A tyrosine stands on a helix of the AlpA family phage regulatory protein from Xanthomonas, amid aspartates, alanines and arginines. That helix is where a nanobody meets this target, whose sequence here may be just one domain. Every structure and binding outcome below comes from computation, not measurement.

Target: MTNNDPRASRLINSEATACLVGVALNTLAALVREGDFPAPIRLGPRATFYDRDAVRAWLDYQRDARGTVRRSPGRRSAA

Starting nanobody: QVQLVESGGGSVQAGGSLRLSCAASGSTSGIYFMGWYRQAPGKQRELVAAILPFDLTKYADFVKGRFTISRDNAKNTVYLQMNSLKPEDTAVYYCKARQALGDDIDAKYEYWGQGTQVTVSS

Predicted starting complex, target first:
Amino acid sequence: MTNNDPRASRLINSEATACLVGVALNTLAALVREGDFPAPIRLGPRATFYDRDAVRAWLDYQRDARGTVRRSPGRRSAA
Amino acid sequence: QVQLVESGGGSVQAGGSLRLSCAASGSTSGIYFMGWYRQAPGKQRELVAAILPFDLTKYADFVKGRFTISRDNAKNTVYLQMNSLKPEDTAVYYCKARQALGDDIDAKYEYWGQGTQVTVSS
Repeated sequence: MTNNDPRASRLINSEATACLVGVALNTLAALVREGDFPAPIRLGPRATFYDRDAVRAWLDYQRDARGTVRRSPGRRSAA
Repeated sequence: QVQLVESGGGSVQAGGSLRLSCAASGSTSGIYFMGWYRQAPGKQRELVAAILPFDLTKYADFVKGRFTISRDNAKNTVYLQMNSLKPEDTAVYYCKARQALGDDIDAKYEYWGQGTQVTVSS
């Protein structure tokens, strides 16, 4: 696997994935178990990776699913 | 540069079906996210469905199994099959794509189509 292959160079491990998503490892594991997260790429018993673009796309989805207008109203919570 | 063209909107009676298409053209390499959004008059645009890498599909809660997003990679086209349509589904439906050029994790290029009107009558 080399860094000059755009797809191959984008594999990240479970710790990096959890960090990118902003969750603990056990929370990441739960997301994977529920099928709500990009499927891991398993290269061996202790070699689990994720496609960084897939993780990025999942994060983009989560942001948009929360109500995509960022001027949506943190300020309107008082109303 | 990426252009998105939606089609397939129209008027149907409640309970009817429509199939939307979003054809992507131009420099489409690096598109990693495509999704459907809708905006009803006086409301904010909201996510309906998205298709992620490796054909992972996601749906807003209000879809409740009525819509199916799919992709034809050979045609760079994403579809939204909408069944059991309700009057509250009336909106302009927009296609969005996100494109990454390189390894930068910042927001990249975001493209929207012009929208296609869906009208569901009681």

Numbering runs sequentially along each chain rather than by an antibody scheme. Every swap is in the nanobody, and each design is compared with the current lead, initially the starting sequence.

Q: Leu56 in CDR2 rests against the target's Pro38. What does L56F do?

A: It is predicted to improve binding, and Phe56 enters the current lead. The pose shifts, and the ring lies along the target loop from Gly35 to Pro38. A broad, flat side chain probably covers this stretch better than leucine.

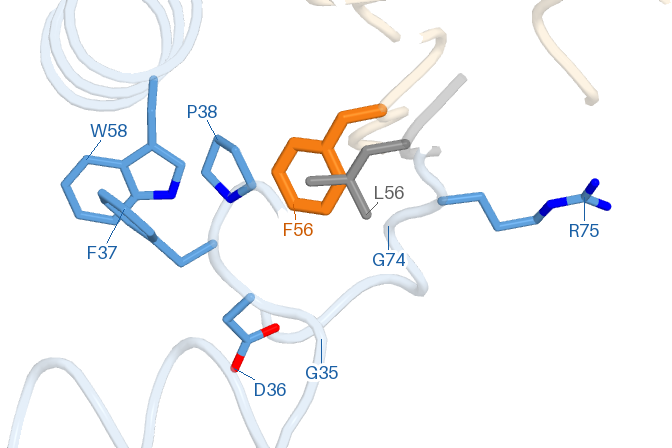
L56F beside target Gly35 to Pro38, with the old side chain gray, the new one orange and target residues blue. Here and below, any dashes link polar atoms that lie close in one sampled model; the text goes by what most predictions agree on, which may be fewer bonds.

Q: Phe56 covers that loop, while Asp103 in CDR3 forms a salt bridge with target Arg10. How do F56D and D103Y fare together?

A: Predicted affinity decreases. Asp56 finds no lasting partner, and Tyr103 only grazes target Arg10 and Arg52. Losing either the ring's packing or the charge pair could be responsible.

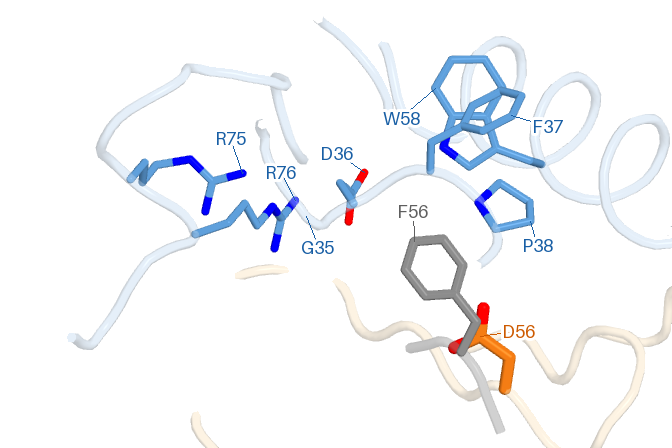
F56D with target Gly35 to Pro38 and Trp58.

Q: Tyr32 in CDR1 lies against target Asp53, Arg56, Ala57 and Asp60, hydrogen bonding to the last. Ile105 in CDR3 touches target Leu20 and Arg56. What follows from Y32W with I105W?

A: The pair is expected to hurt badly. No reliable pose emerges, so there are no new contacts to read. Either tryptophan might be too bulky.

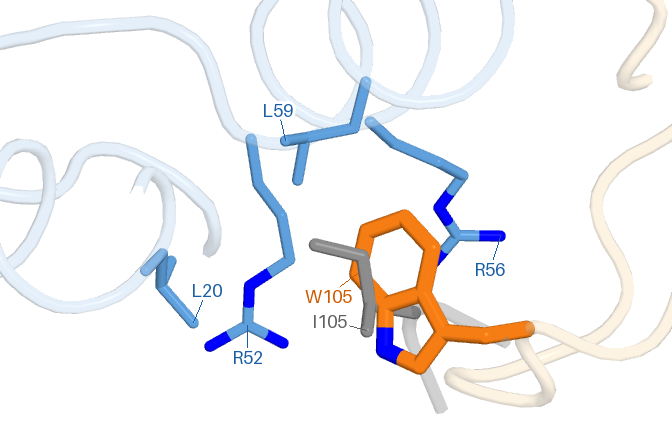
I105W laid onto the current lead's pose, near target Leu20, Arg52, Arg56 and Leu59.

Q: Ala100 in CDR3 just brushes target Arg56. What about A100W?

A: The modelled interaction gets weaker. Trp100 reaches target Arg7 and Asp53, but the nanobody shifts, taking Tyr32 off target Asp53 and Arg56, and Pro53 off target Asp53. The new contacts seem to cost more than they bring.

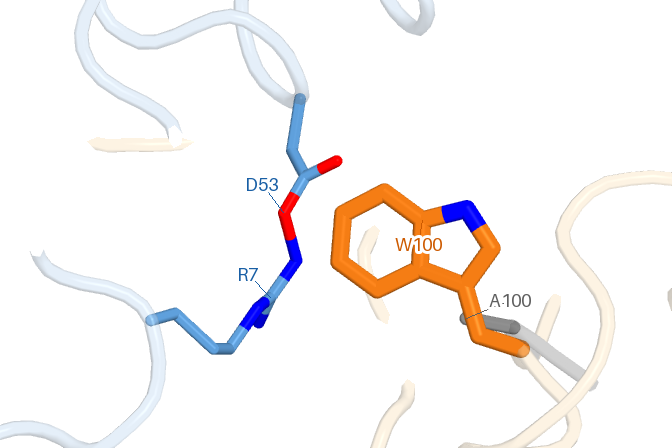
A100W near target Arg7 and Asp53, with the old binder laid onto the new pose.

Q: Phe56 lines the target's Gly35 to Pro38 loop, and its neighbour Thr57 has no steady contact. What happens with F56Y and T57I?

A: They are predicted to diminish binding sharply. The complex has no dependable pose, so contacts cannot explain the drop or divide it between the swaps.

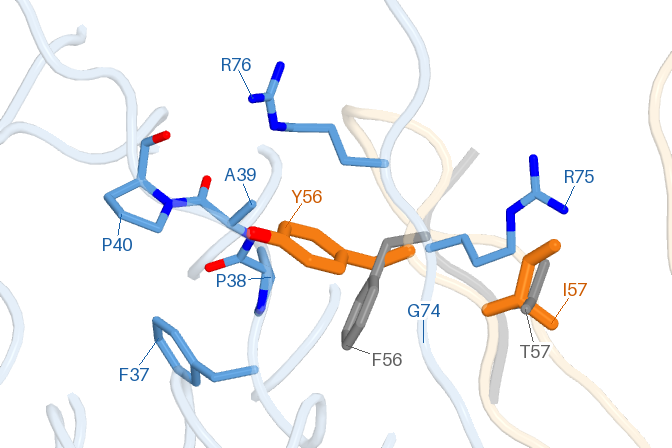
F56Y and T57I laid onto the current lead's pose, by target Phe37 to Pro40.

Q: Asp103 pairs with target Arg10. What does D103Y do alone?

A: It is predicted to impair binding. Tyr103 settles against target Arg7, and the salt bridge is gone. This arginine-rich corner appears to prefer a carboxylate to a ring.

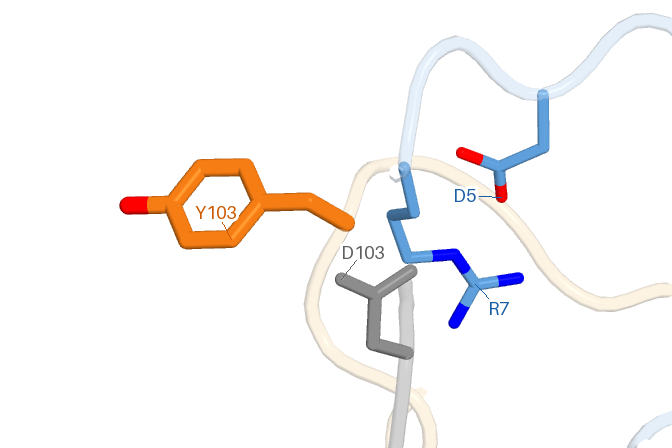
D103Y near target Asp5 and Arg7, with the old binder laid onto the new pose.

Q: Phe56 sits on target Gly35 to Pro38. How does F56Y alone compare?

A: Predicted affinity falls. Tyr56 only skims Gly35 to Phe37, and the nanobody's Leu52 loses target Trp58. The added hydroxyl may keep the ring from seating closely.

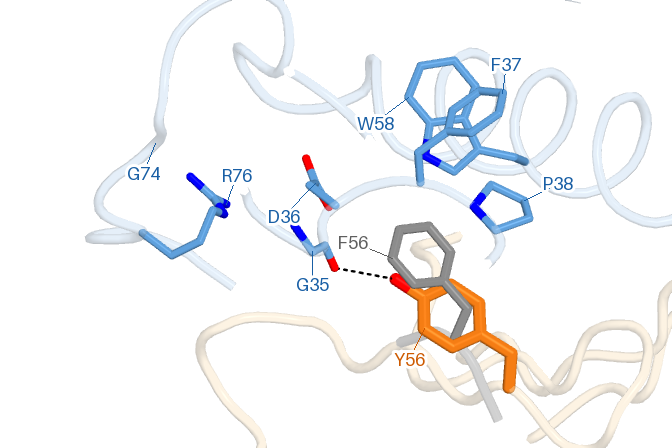
F56Y with target Gly35 to Pro38 and Trp58.

Q: Phe54 in CDR2 touches target Asp51. Arg98 in CDR3 packs against target Asp60 and forms salt bridges with it and Asp64. What comes of F54R with R98F?

A: The modelled interaction gets stronger, and both swaps join the current lead. In a shifted pose, Arg54 leans on target Ile41, while Phe98 keeps the Asp60 packing without the salt bridges. Arginine may suit the acidic surroundings of Asp51, but the contacts do not clearly explain the gain, and neither swap can be credited alone.

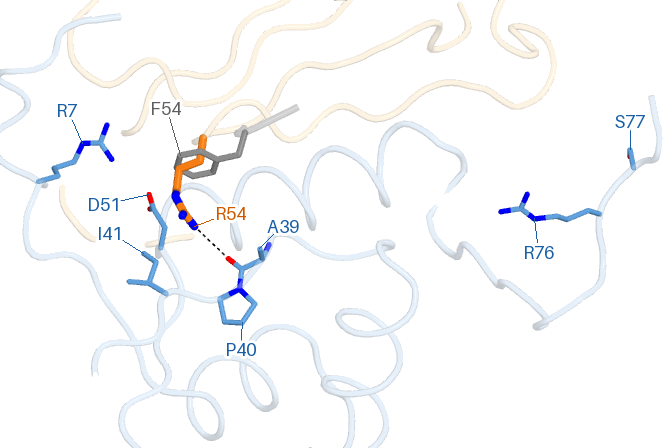
F54R near target Ala39 to Ile41 and Asp51.

Q: Tyr32 lies along the target helix and hydrogen bonds to its Asp60. The backbone of Asp104 in CDR3 hydrogen bonds to target Arg56. What do Y32I and D104Y do?

A: Predicted affinity decreases steeply, and no trustworthy pose remains. Isoleucine cannot supply tyrosine's hydroxyl and Tyr104 might disturb CDR3, but their shares are unknown.

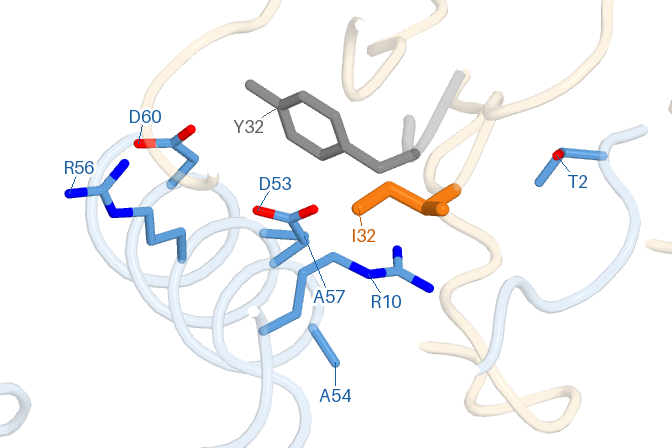
Y32I with target Asp53, Arg56, Ala57 and Asp60.

Q: Lys58 in CDR2 rests on target Tyr61. What is the effect of K58M?

A: It is predicted to boost binding, so the current lead takes Met58. The methionine touches target Trp58 as well as Tyr61, and framework Leu47 gains contact with target Asp64. An uncharged, flexible chain probably suits these aromatic rings better than lysine, which no longer had its original salt bridge to target Asp36.

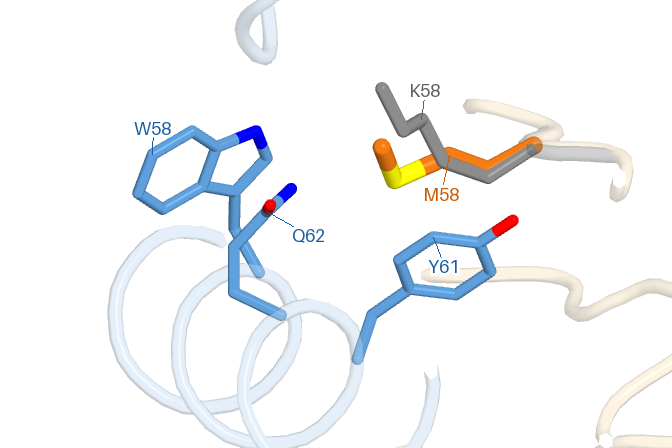
K58M by target Trp58, Tyr61 and Gln62, with the old binder laid onto the new pose.

Q: Leu52 in CDR2 contacts target Ala57 and Trp58. What does L52F change?

A: Predicted affinity stays about level, and the current lead keeps leucine. Phe52 retains those partners and adds target Pro38 and Tyr61. There seems to be room for a ring, though wider contact brings no clear gain.

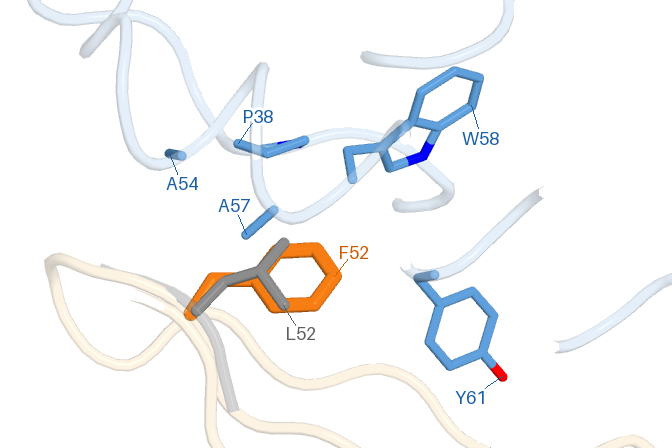
L52F among target Pro38, Ala57, Trp58 and Tyr61.

Q: Phe33 in CDR1 lies on target Ala57 and Tyr61. How does F33I fare?

A: It is predicted to impair binding severely, leaving no credible pose. Isoleucine is also hydrophobic, so the likely problem is shape: a short, branched chain may not replace a flat ring against this helix.

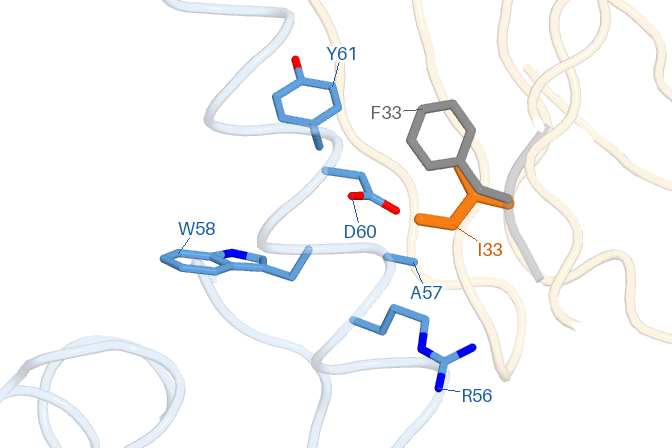
F33I laid onto the current lead's pose, near target Ala57, Asp60 and Tyr61.

Q: Pro53 in CDR2 meets target Asp53 and Ala54. What about P53M?

A: This swap is expected to hurt. Met53 touches the same residues in a shifted pose, so the contacts offer little explanation. Proline's rigidity may help hold CDR2 in shape.

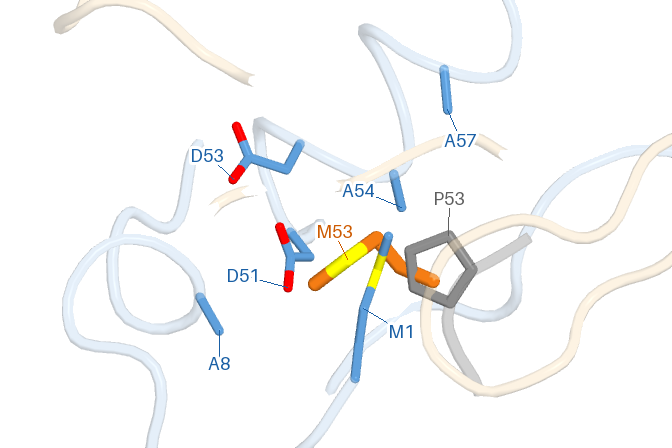
P53M near target Asp51, Asp53 and Ala54.

Q: Asp104 hydrogen bonds to target Arg56 through its backbone. What does D104L do?

A: The modelled interaction gets much weaker. The pose moves, and Leu104 has no stable contact. Although the lost bond came from the backbone, aspartate may have shaped the loop or favored its approach to the arginine.

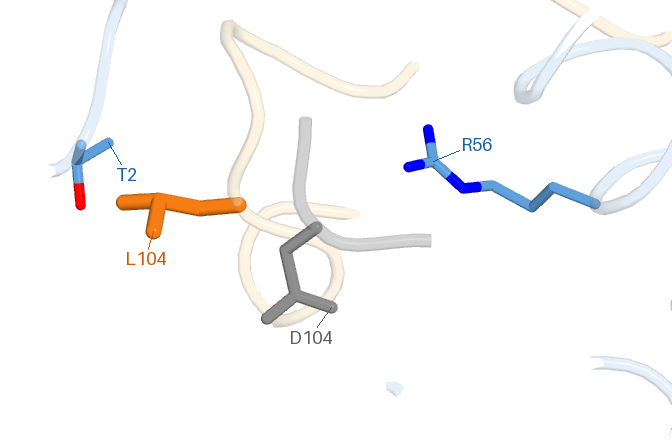
D104L with target Thr2 and Arg56.

Q: Pro53 touches target Asp53 and Ala54, and Phe56 now sits on target Phe37 and Pro38. What follows from P53T with F56R?

A: They are predicted to diminish binding greatly. Arg56 hydrogen bonds to the target backbone from Gly35 to Phe37 and pairs with Asp36, while Thr53 keeps only target Asp53. Meanwhile the nanobody's Tyr32, Phe33 and Leu52 each lose a contact on the helix. The new polar bonds apparently cannot repay that packing, whichever swap displaces it.

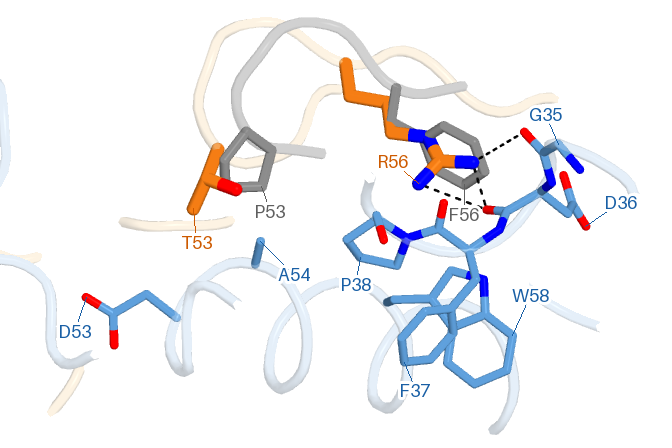
F56R and P53T with target Gly35 to Pro38, Asp53 and Ala54.

Q: Tyr32 hydrogen bonds to target Asp60, Phe56 covers target Phe37 and Pro38, and Glu110 in CDR3 has no regular partner. What happens with Y32R, F56W and E110R?

A: Predicted affinity drops heavily, and the pose becomes uncertain. Two interface rings are replaced at once, so no single cause can be assigned.

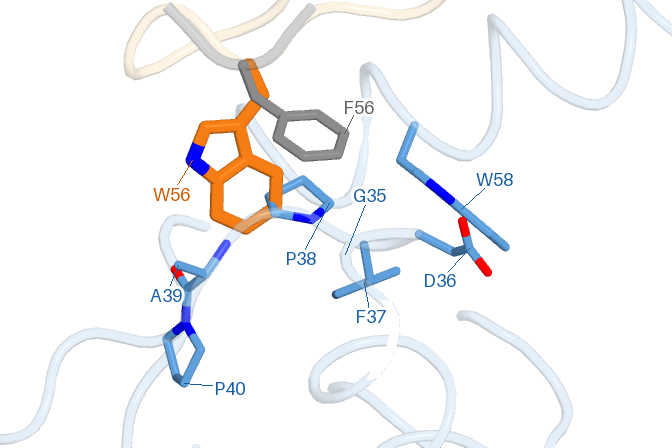
F56W laid onto the current lead's pose, along target Gly35 to Pro40.

Q: Tyr32 packs against target Asp53, Arg56 and Ala57 while bonding to Asp60. What does Y32W do alone?

A: It is expected to hurt greatly, with no convincing pose. Every replacement tried here removes the hydroxyl and changes the shape, suggesting that tyrosine's fit and hydrogen bond matter more than simply being aromatic.

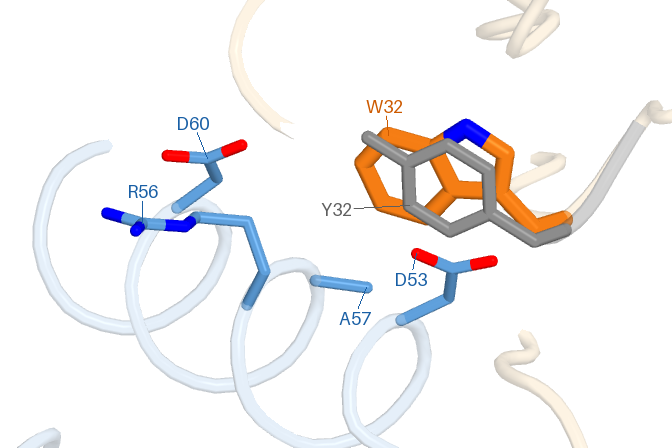
Y32W with target Asp53, Arg56, Ala57 and Asp60.

Q: Phe33 touches target Ala57 and Tyr61, Leu52 touches target Ala57 and Trp58, and Tyr109 in CDR3 makes no steady contact. How do F33Y, L52F and Y109E fare together?

A: Predicted affinity increases, and all three enter the current lead. Tyr33 adds target Asp60, Phe52 adds target Pro38 and Tyr61, and the backbone of the nanobody's Ala107 gains a hydrogen bond to target Arg56. Glu109 stays out of contact. Since L52F alone was neutral, the gain probably involves another swap or the combination.

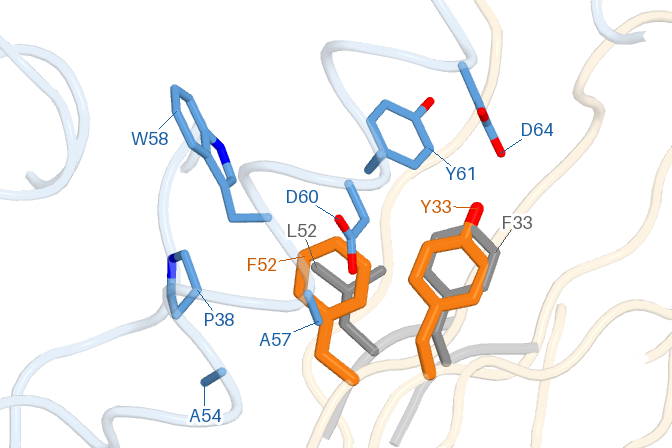
L52F and F33Y among target Pro38, Ala57, Trp58, Asp60 and Tyr61.

That design is the best overall, carrying F33Y, L52F, F54R, L56F, K58M, R98F and Y109E. It is predicted to bind far better than the start, with a confidently modelled interface.

Final nanobody: QVQLVESGGGSVQAGGSLRLSCAASGSTSGIYYMGWYRQAPGKQRELVAAIFPRDFTMYADFVKGRFTISRDNAKNTVYLQMNSLKPEDTAVYYCKAFQALGDDIDAKEEYWGQGTQVTVSS

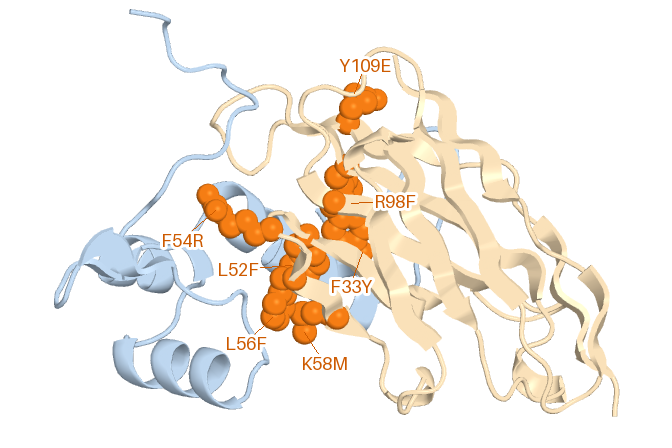
The final complex, with the target pale blue, the nanobody pale orange and side chains that differ from the start as orange spheres.

For this target, the predictions favor rings and uncharged side chains around its Ala57, Trp58 and Tyr61. On the nanobody, that means tyrosine at 32 to bond with target Asp60, an aromatic at 33, leucine or phenylalanine at 52, and methionine at 58. Phenylalanine is the preferred residue at 56, over target Phe37 and Pro38, with proline kept at 53. Arg54 and Phe98 are supported only as a pair.

Around that core, the predictions favor keeping Asp103 and Asp104 near the target's arginines. The final model also has CDR3 backbone bonds to target Arg56, and the nanobody's Tyr37 and Lys96 holding target Asp64. They argue against tryptophan at 32 or 100, isoleucine at 33, polar replacements at 56, and any new contact that pulls CDR1 and CDR2 off the helix.